The target is a YopX protein domain-containing protein from Enterococcus.

Target sequence: MNKPKFRAWDKINQKMYQVSSIHIEDEYMYLFDKNIYEGEFTRKNEDVILMQYTGLKDDSEEQFEIYEKSIVKVVDNQGDYFIGVVEYFADENYPAFDIHAKYYKGWYFESNVLSEAKQNDTLSIYVIGDIYTTPELLSGVE

Starting antibody Fv, numbered sequentially along each chain: VH: EVQLVQSGPELKKPGASVKVSCKASGYIFSVFNINWVRQAPGQGLEWMGWIDAFLGKITYADDFKGRFVFSLDTSVSTAYLQISSLKAEDTAVYYCERYGFDSNWGQGTLVTVSS VL: DIQVTQSPSSLSASVGDRVTITCITSTDIYKKLNWYQQKPGKVPKLLISGASYLEPGVPSRFSGSGSGTDFTLTISSLQPEDVATYYCLQKYSRQWTFGQGTKVEIK

Structure prediction before any mutation:
């Protein structure tokens, strides 16, 4: 069973944090911060944007974790690539992490892009940022 | 906004070398490939290859293996095309292009090789 | 190497006409084909990626279709500012190949 894991963009500090705990009834969470004595601090749910770990790591030597709103570079064995954003598609009645087709125009995927990138040995996937920390990676998208 | 600014026109003799620069701004230089494209006077577009600093990989089109060398200086967000042993048939406009979500072209660098 | 045959090599049409340009490839490239516009004295501009995706800021009179080996760029109602040379680019193999170009003029 995959262990749930989250990160949060703190709108107040304008910074990404790992989530220590989520308090559902009281609508707040603890964010991890190694740079303070307590090691964590609180934020109201309305002051953050919560992102779930997909359960997948990228193909870099570091094996970066792939989250919701991660910006990824997908490269084929011919050297062509696309850059896309990892999203959760429940609002479209598709309860999966995937990449919207607008990012991989002309590429063929039978089903889920993240799954095929990890399973197909002619593809590699790399985390290059996320839409909150590095929005400039998406210059020219619209 | 994404911009690619290339070095100015070059007039060279056969046998000389030239280094065309392509300075990028408005995006994270190291995560997108730079393509090089040649257009001889009155002719169509010709893909020369690409360079990817993120993966440390260069691909040359077959007709451009040898005398054509791509390089990068990520500290100044600049791509380079070096052409050695220039021939008259190398006379062309050389473009750099960044592609990703969209396509952005440099203004082109005319290289003229004349005896 | 994948051969790319673009046709016609030139055409002349009136303002308002429907214009069709084709690219045929020697092998199946799925949808890995782009269309570029180069106006006289200007740098190339990407119009269509992935055979049919209209790039942002490109007028809706431009459209692309096809997959496999037969691809079409269509201008539904030709305008004076559409005078240009149009190129397709196949991106399936590591030897990416432009078509020879189609010069579009106004009668």
């Amino acid at each position: 069973m995959n262990k749930p894991k989250f990160r949060a963009w703190d709108k107040i500090n304008q910074k990404m944090y790992q989530v220590s705990s989520i308090h559902i009834e009281d609508e707040y969470m603890y964010l991890f911060d190694k740079n303070i004595y307590e090691g964590e601090f609180t934020r109201k749910n309305e002051d953050v944007i919560l992102m779930q770990y997909t359960g997948l790591k990228d193909d870099s030597e570091e094996q970066f974790e792939i989250y919701e709103k991660s910006i990824v570079k997908v490269v084929d064995n011919q050297g062509d690539y696309f850059i896309g954003v990892v999203e959760y598609f429940a609002d479209e009645n598709y309860p999966a992490f995937d990449i919207h087709a607008k990012y991989y125009k002309g590429w063929y995927f039978e089903s889920n892009v993240l799954s095929e990138a990890k399973q197909n040995d002619t593809l590699s996937i790399y985390v290059i940022g996320d839409i909150y920390t590095t929005p400039e990676l998406l210059s020219g998208v619209e | 906004e994404v911009q690619l600014v290339q070095s100015g026109p070059e007039l060279k003799k056969p046998g000389a070398s030239v280094k065309v620069s392509c300075k990028a701004s408005g995006y994270i230089f190291s995560v997108f490939n730079i393509n090089w494209v040649r257009q001889a006077p009155g002719q169509g577009l010709e893909w020369m290859g690409w360079i990817d600093a993120f993966l440390g990989k260069i691909t040359y089109a077959d007709d451009f293996k040898g005398r054509f060398v791509f390089s990068l200086d990520t500290s100044v967000s600049t791509a380079y095309l070096q052409i050695s042993s220039l021939k008259a048939e190398d006379t062309a406009v050389y473009y750099c292009e960044r592609y990703g979500f969209d396509s952005n072209w440099g203004q082109g660098t005319l290289v003229t090789v004349s005896s | 190497d994948i051969q790319v045959t673009q046709s016609p090599s030139s055409l002349s049409a009136s303002v308002g006409d429907r214009v069709t340009i084709t690219c045929i490839t020697s092998t199946d490239i799925y949808k890995k084909l782009n269309w570029y516009q180069q106006k006289p004295g200007k740098v190339p501009k990407l119009l269509i990626s992935g055979a049919s995706y209209l790039e942002p800021g490109v007028p809706s009179r431009f459209s692309g279709s096809g997959s496999g080996t037969d691809f079409t760029l269509t201008i539904s109602s030709l305008q004076p500012e559409d005078v240009a040379t149009y190129y397709c680019l196949q991106k399936y193999s590591r030897q990416w190949t432009f078509g020879q170009g189609t010069k579009v003029e106004i009668k």

All structures and binding outcomes here are computer predictions, not measurements.

## Variant 1: VH D52->S

VH D52->S is predicted to hurt binding badly. In the starting design, D52 in CDR-H2 forms a salt bridge with target K73. Serine is shorter and uncharged, and with it the complex has no reliable pose. The charge pair probably helps anchor the Fv, and the starting design remains the current lead.

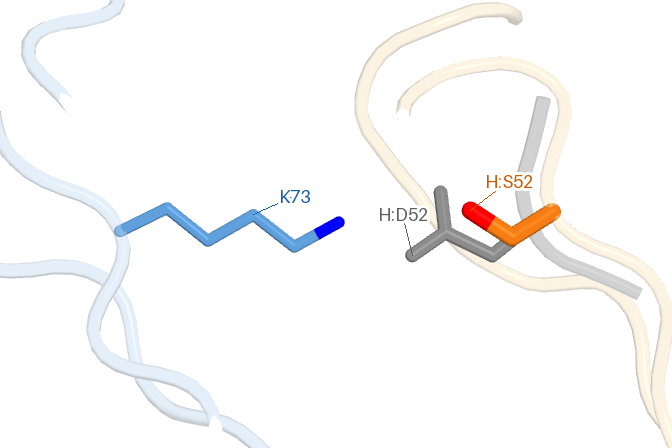
VH D52->S beside target K73, with the old side chain in gray, the new one in orange and the target in blue. In every panel, a dashed line is a polar contact in that particular model; the text goes by what most predictions agree on, which may be fewer bonds.

## Variant 2: VH V31->I + VH F101->N

Against the current lead, VH V31->I + VH F101->N gives a better predicted binder. I31 in CDR-H1 keeps valine's contacts with target K73, I128 and L137 and also reaches I83. In CDR-H3, F101 lay against target I83, Y103, L138 and V141. N101 instead sits against F82 and I83 and hydrogen-bonds to the backbone of I83 and Y103, which a phenyl ring cannot do.

VH F32, VH R98 and VL K31 gain contacts with target V141, G140 and Y108 respectively, while VL E55 loses its salt bridge to target K105. Both mutations carry forward, though this variant cannot separate their effects.

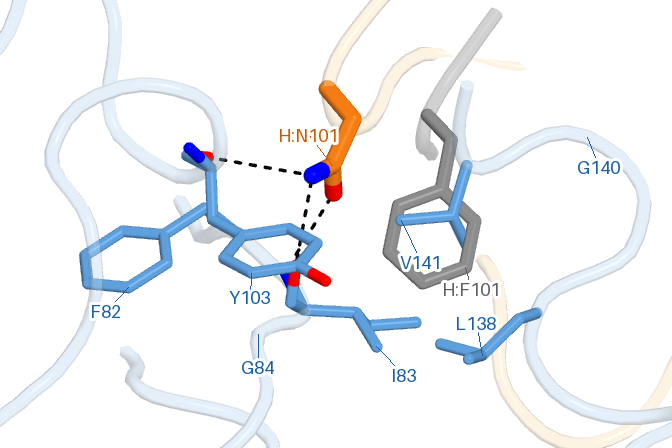
VH F101->N among target F82, I83, Y103, L138 and V141.

## Variant 3: VL Y53->D + VL S93->N

With VL Y53->D + VL S93->N, the complex is predicted to form much less readily. Y53 in CDR-L2 rests on target K105 and G106. Aspartate touches only K105 and forms no salt bridge with it. Position 93 in CDR-L3 only grazes target Q78, before and after. VL K31 and G50 also lose hold of target Y108, and VH N33 loses its hydrogen bond to target K73. Removing the ring may loosen this side of the interface, but neither mutation is tested alone, and both are dropped.

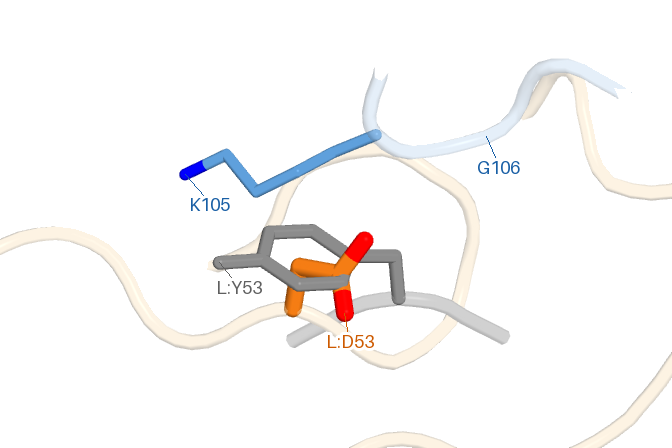
VL Y53->D beside target K105 and G106.

## Variant 4: VH I31->V + VL S93->R

In the VH I31->V + VL S93->R variant, predicted recognition of the target is poorer than in the current lead. V31 keeps the same partners as isoleucine, and R93 brushes target Q78 as lightly as serine did. The losses lie elsewhere: VL K31, G50 and S52 all release target Y108. Contacts at the mutated positions do not explain the decline, and the lead stays.

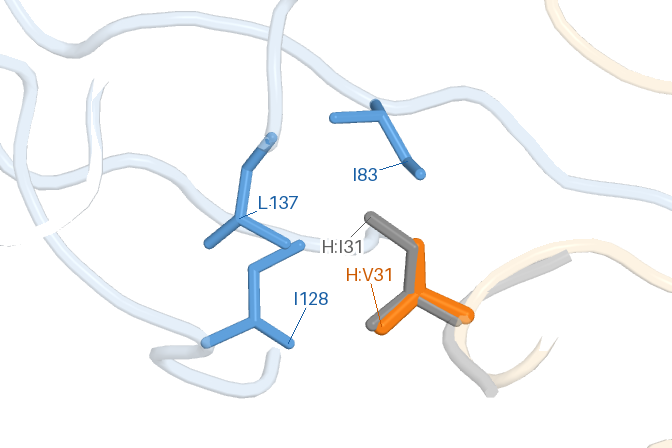
VH I31->V beside target I83, I128 and L137.

## Variant 5: VH Y99->F

VH Y99->F helps predicted binding. This CDR-H3 residue hydrogen-bonds through its backbone to target Y81. Phenylalanine preserves that bond and also lies against Y81. The tyrosine hydroxyl had no evident partner on the target, so removing it plausibly lets the ring settle closer without burying a polar group. F99 joins the current lead.

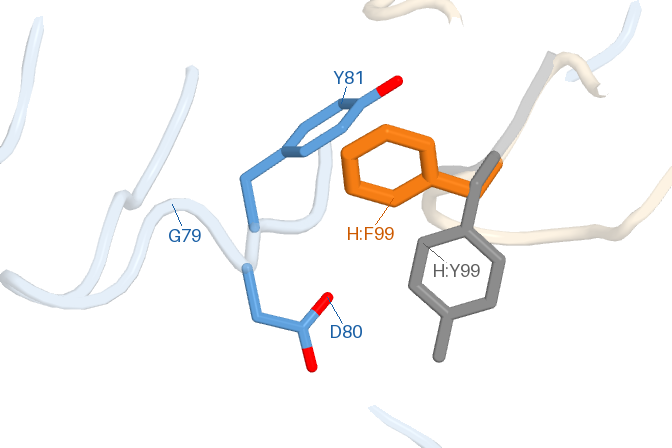
VH Y99->F beside target G79, D80 and Y81.

## Variant 6: VH I28->T + VL R94->L

VH I28->T + VL R94->L leaves predicted binding about level with the current lead. In CDR-H1, I28 leans on the target's helical E136 and L137. Threonine keeps the L137 contact and hydrogen-bonds to the E136 backbone. In CDR-L3, L94 trades arginine's backbone hydrogen bond to target Q78 for packing, while VL Y92 gains a backbone bond to Q78. These exchanges may be neutral or may cancel, and neither mutation is adopted here.

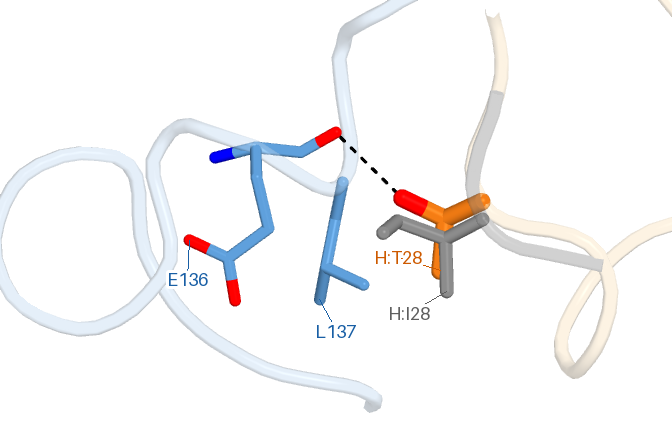
VH I28->T beside target E136 and L137.

## Variant 7: VH I28->T + VH I31->V + VL Q95->P

Upon VH I28->T + VH I31->V + VL Q95->P, the complex is expected to form more readily. T28 again bonds to the target E136 backbone, and V31 retains isoleucine's partners. Position 95 has no lasting target contact as either residue, but its neighbors VL R94 and W96 now press against target Q78, with W96 giving up a hydrogen bond to that residue's backbone.

Proline restricts backbone motion and may shape CDR-L3 favorably, although no mutation here is isolated. All three enter the current lead, restoring the original valine at VH 31.

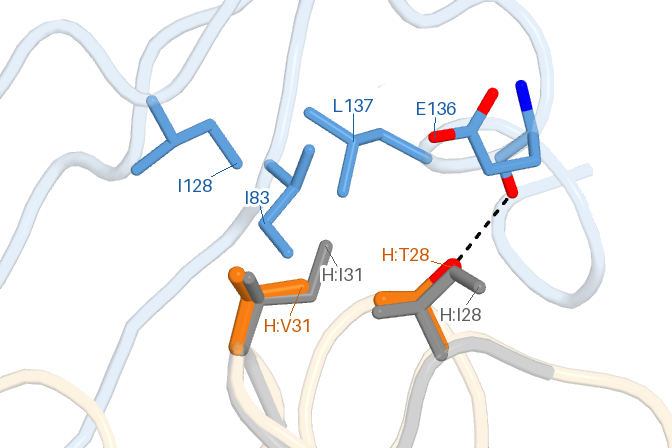
VH I31->V and VH I28->T beside target I83, I128, E136 and L137.

## Variant 8: VL Y92->L + VL W96->L

With VL Y92->L + VL W96->L, modelled recognition falls below that of the current lead. Position 92 skims target Q78 either way. W96, however, covers target Q78, G79 and D80, and leucine keeps no stable contact there. VH W50 and T28 also lose hydrogen bonds to the backbone of target Q78 and E136 respectively. Losing the broad indole surface is the likelier cause, and the pair is discarded.

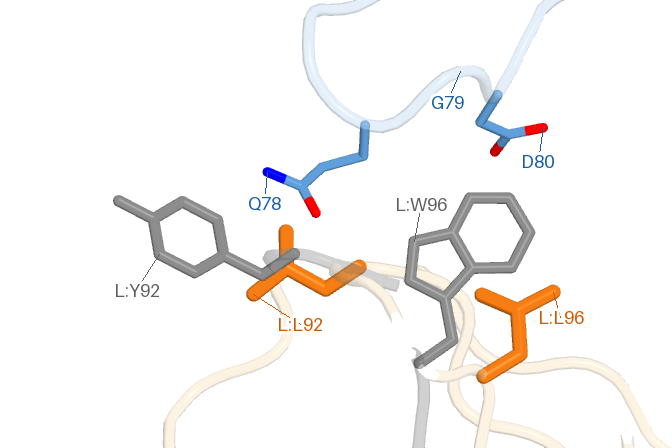
VL W96->L and VL Y92->L near target Q78, G79 and D80.

## Variant 9: VH N101->Y

VH N101->Y sharply weakens predicted binding. Asparagine fits against target F82, I83 and V141 while bonding to the backbone of I83 and Y103. Tyrosine loses those bonds and lies toward K105, V141 and E142 instead. The site appears to suit a compact amide that can pair with exposed backbone, which the ring's distant hydroxyl does not replace. N101 stays.

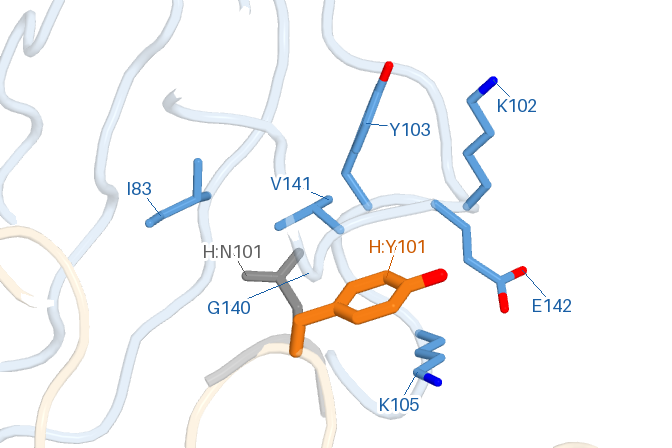
VH N101->Y among target I83, Y103, K105, V141 and E142.

## Variant 10: VL Y53->D + VL W96->Y

Compared with the current lead, VL Y53->D + VL W96->Y makes a poorer predicted binder. D53 still touches target K105 but loses tyrosine's hydrogen bond to it and the contact with G106. Y96 exchanges tryptophan's packing for hydrogen bonds to the backbone of target Q78 and D80. VL E55 regains its salt bridge with target K105, but VL K31 and G50 let go of target Y108, as in variant 3. The new polar contacts seem not to repay the lost packing, and neither mutation is kept.

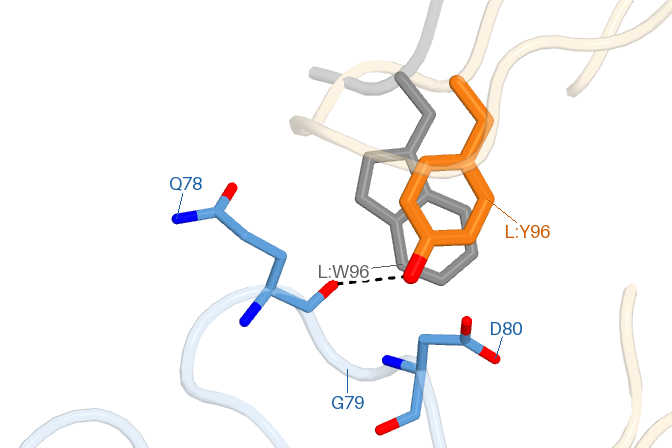
VL W96->Y beside target Q78, G79 and D80.

## Variant 11: VH F54->Y + VH G100->Y + VH N101->S

With VH F54->Y + VH G100->Y + VH N101->S, complex formation is predicted to be far less favorable. In CDR-H2, Y54 keeps target I128 and bonds to the V127 backbone but leaves Y126. Where G100 scarcely met target Y81, tyrosine spreads over Y81, F82, I83 and V141 and bonds to the I83 backbone. S101 has none of asparagine's contacts. Y100 thus takes over much of N101's site, apparently as a poor substitute. The lead is unchanged.

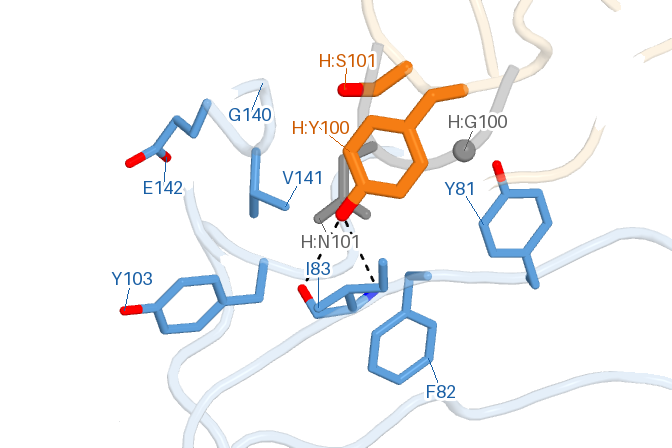
VH G100->Y and VH N101->S near target Y81, F82, I83, Y103 and V141.

## Variant 12: VH G100->Y

In the VH G100->Y variant, predicted recognition is far poorer than in the current lead. Tyrosine again reaches target Y81, F82 and V141 and the I83 backbone. Meanwhile VH F99 loses its backbone bond to target Y81, VH W50 its bond to target Q78, and VH L55 its contact with target V75. This mutation alone is enough for a large loss, probably because the added bulk displaces neighboring contacts or because CDR-H3 needs glycine's flexibility. G100 stays.

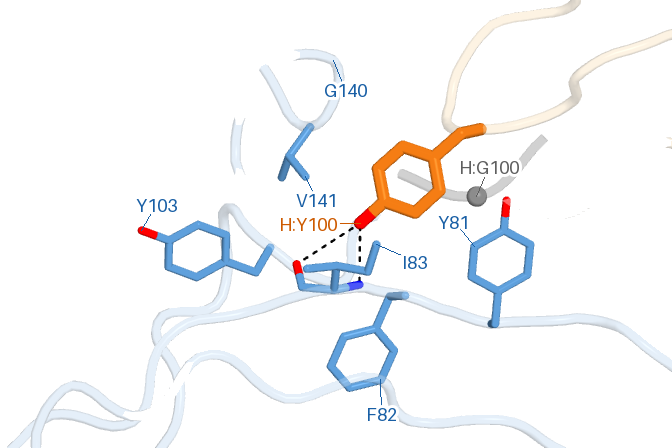
VH G100->Y beside target Y81, F82, I83 and V141.

## Variant 13: VH N101->F

VH N101->F, a return to the starting residue, is heavily detrimental to predicted binding. Like tyrosine, phenylalanine lies against target K105, V141 and E142 and forfeits the bonds to the I83 and Y103 backbone. This shows the value of asparagine in the current lead, which keeps it, and suggests that it contributed to the gain in variant 2.

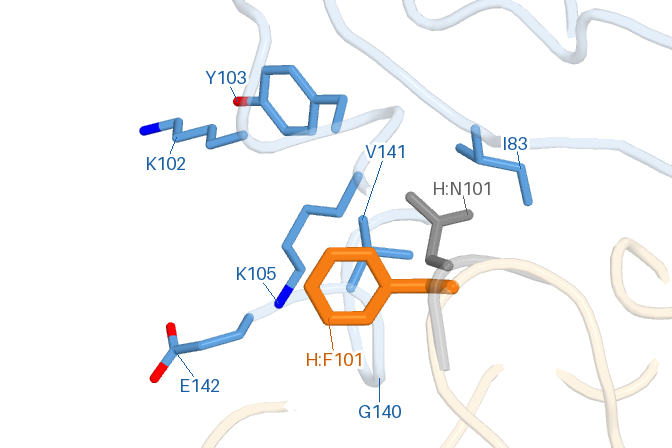
VH N101->F among target I83, Y103, K105, V141 and E142.

## Variant 14: VL S49->R

Against the current lead, VL S49->R leaves predicted binding essentially unchanged. This framework serine only just reaches target K105 and G106, whereas arginine rests against both. Any benefit from the extra contact may be offset by placing a positive charge near a lysine. The mutation is not retained.

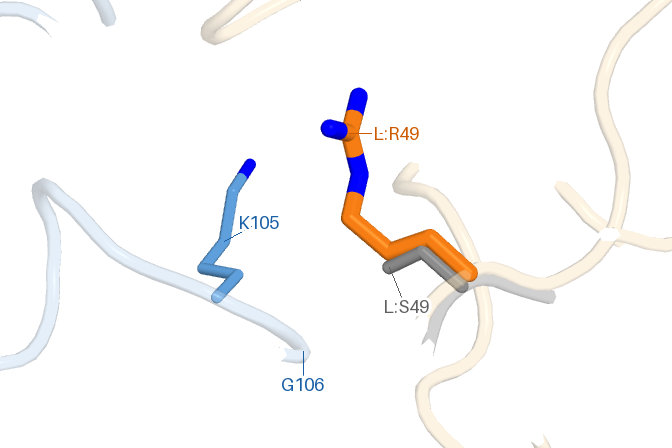
VL S49->R beside target K105 and G106.

## Variant 15: VL K31->Y + VL S93->L

After VL K31->Y + VL S93->L, the complex is expected to form about as readily as before. In CDR-L1, tyrosine lies against target Y108 as lysine did, suggesting that either a ring or a long aliphatic stem can serve. L93 remains marginal to target Q78. Neither adds a new partner, and the lead stands.

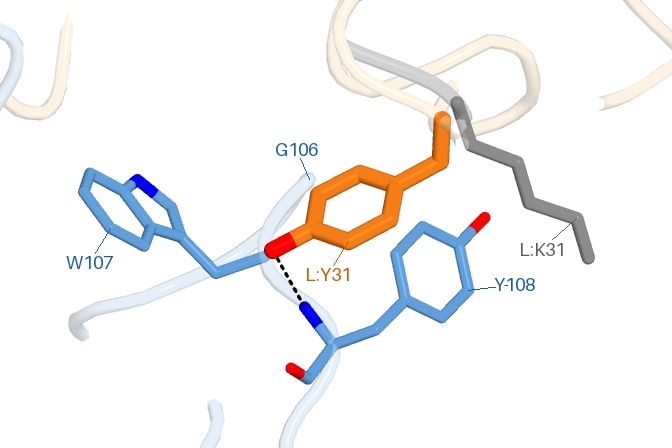
VL K31->Y near target G106, W107 and Y108.

## Variant 16: VH F32->W + VH N33->V + VL G50->H

In the VH F32->W + VH N33->V + VL G50->H variant, modelled recognition roughly equals that of the current lead. W32 keeps target Y81, I83 and V141 and adds G140. V33 retains its backbone bond and packing with target Y81 but cannot make asparagine's hydrogen bonds to K73 and G79. H50 swaps a backbone bond to target Y108 for contact with G106 and W107. Added packing may balance the lost bonds, and none of the three is carried forward.

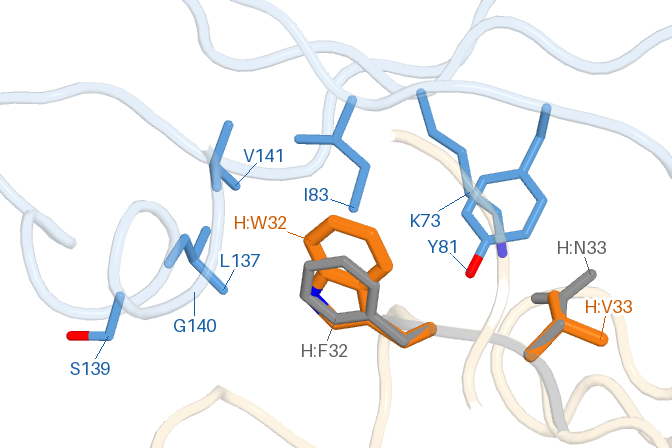
VH F32->W and VH N33->V near target K73, Y81, I83, G140 and V141.

## Variant 17: VH F32->I + VL S49->L + VL W96->H

VH F32->I + VL S49->L + VL W96->H hurts predicted binding. I32 touches target Y81 but no longer reaches I83 or V141. L49 rests on target G106. H96 contacts and hydrogen-bonds to target Q78 but leaves G79 and D80 uncovered. VH N33 also loses its backbone bond to target Y81. Shrinking two aromatic side chains plausibly explains the decline, though their shares are unknown, and the lead stays.

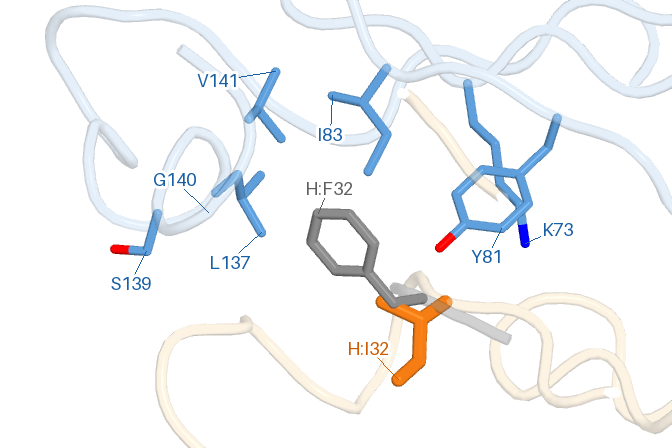
VH F32->I near target Y81, I83 and V141.

## Final design and what the target favors

The best design is variant 7, which differs from the start by VH I28->T + VH Y99->F + VH F101->N + VL Q95->P. It is predicted to bind far better than the start, with a confidently modelled interface.

Final sequence: VH: EVQLVQSGPELKKPGASVKVSCKASGYTFSVFNINWVRQAPGQGLEWMGWIDAFLGKITYADDFKGRFVFSLDTSVSTAYLQISSLKAEDTAVYYCERFGNDSNWGQGTLVTVSS VL: DIQVTQSPSSLSASVGDRVTITCITSTDIYKKLNWYQQKPGKVPKLLISGASYLEPGVPSRFSGSGSGTDFTLTISSLQPEDVATYYCLQKYSRPWTFGQGTKVEIK

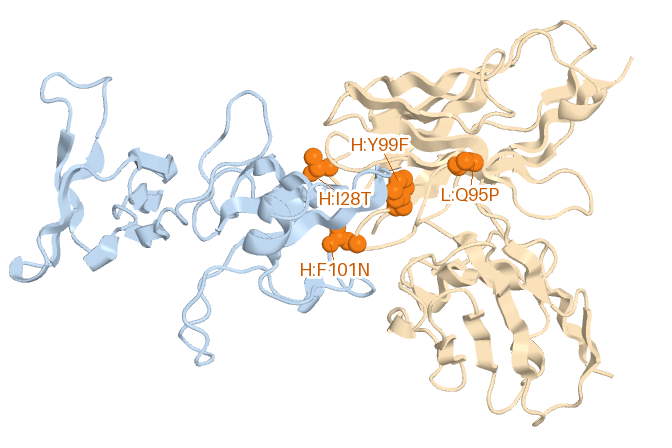
The whole final complex, with the target in pale blue, the Fv in pale orange and side chains that differ from the start as orange spheres.

The clearest preferences lie in VH. The predictions favor an acidic residue at 52 facing target K73, phenylalanine over tyrosine at 99 against target Y81, glycine at 100, and asparagine at 101 to pair with the backbone of target I83 and Y103. VH V31, F54 and L55 supply hydrophobic contact around target V75, Y126 and I128.

Evidence from combined mutations also favors large aromatics at VH 32 against target Y81, I83 and V141, at VL 53 against target K105 and G106, and at VL 96 over target Q78 to D80. VH T28 and VL P95 improve the prediction only as part of a group. VL K32 and K91 complement target D76 and D80, but neither is varied. VL 31 and 49 appear tolerant.

The predictions argue against removing the charge at VH 52, putting tyrosine at VH 100 or a ring at VH 101, and shrinking the interface aromatics. Extra contacts at a mutated position are no guarantee of better predicted binding, especially when they come at the expense of neighboring backbone hydrogen bonds.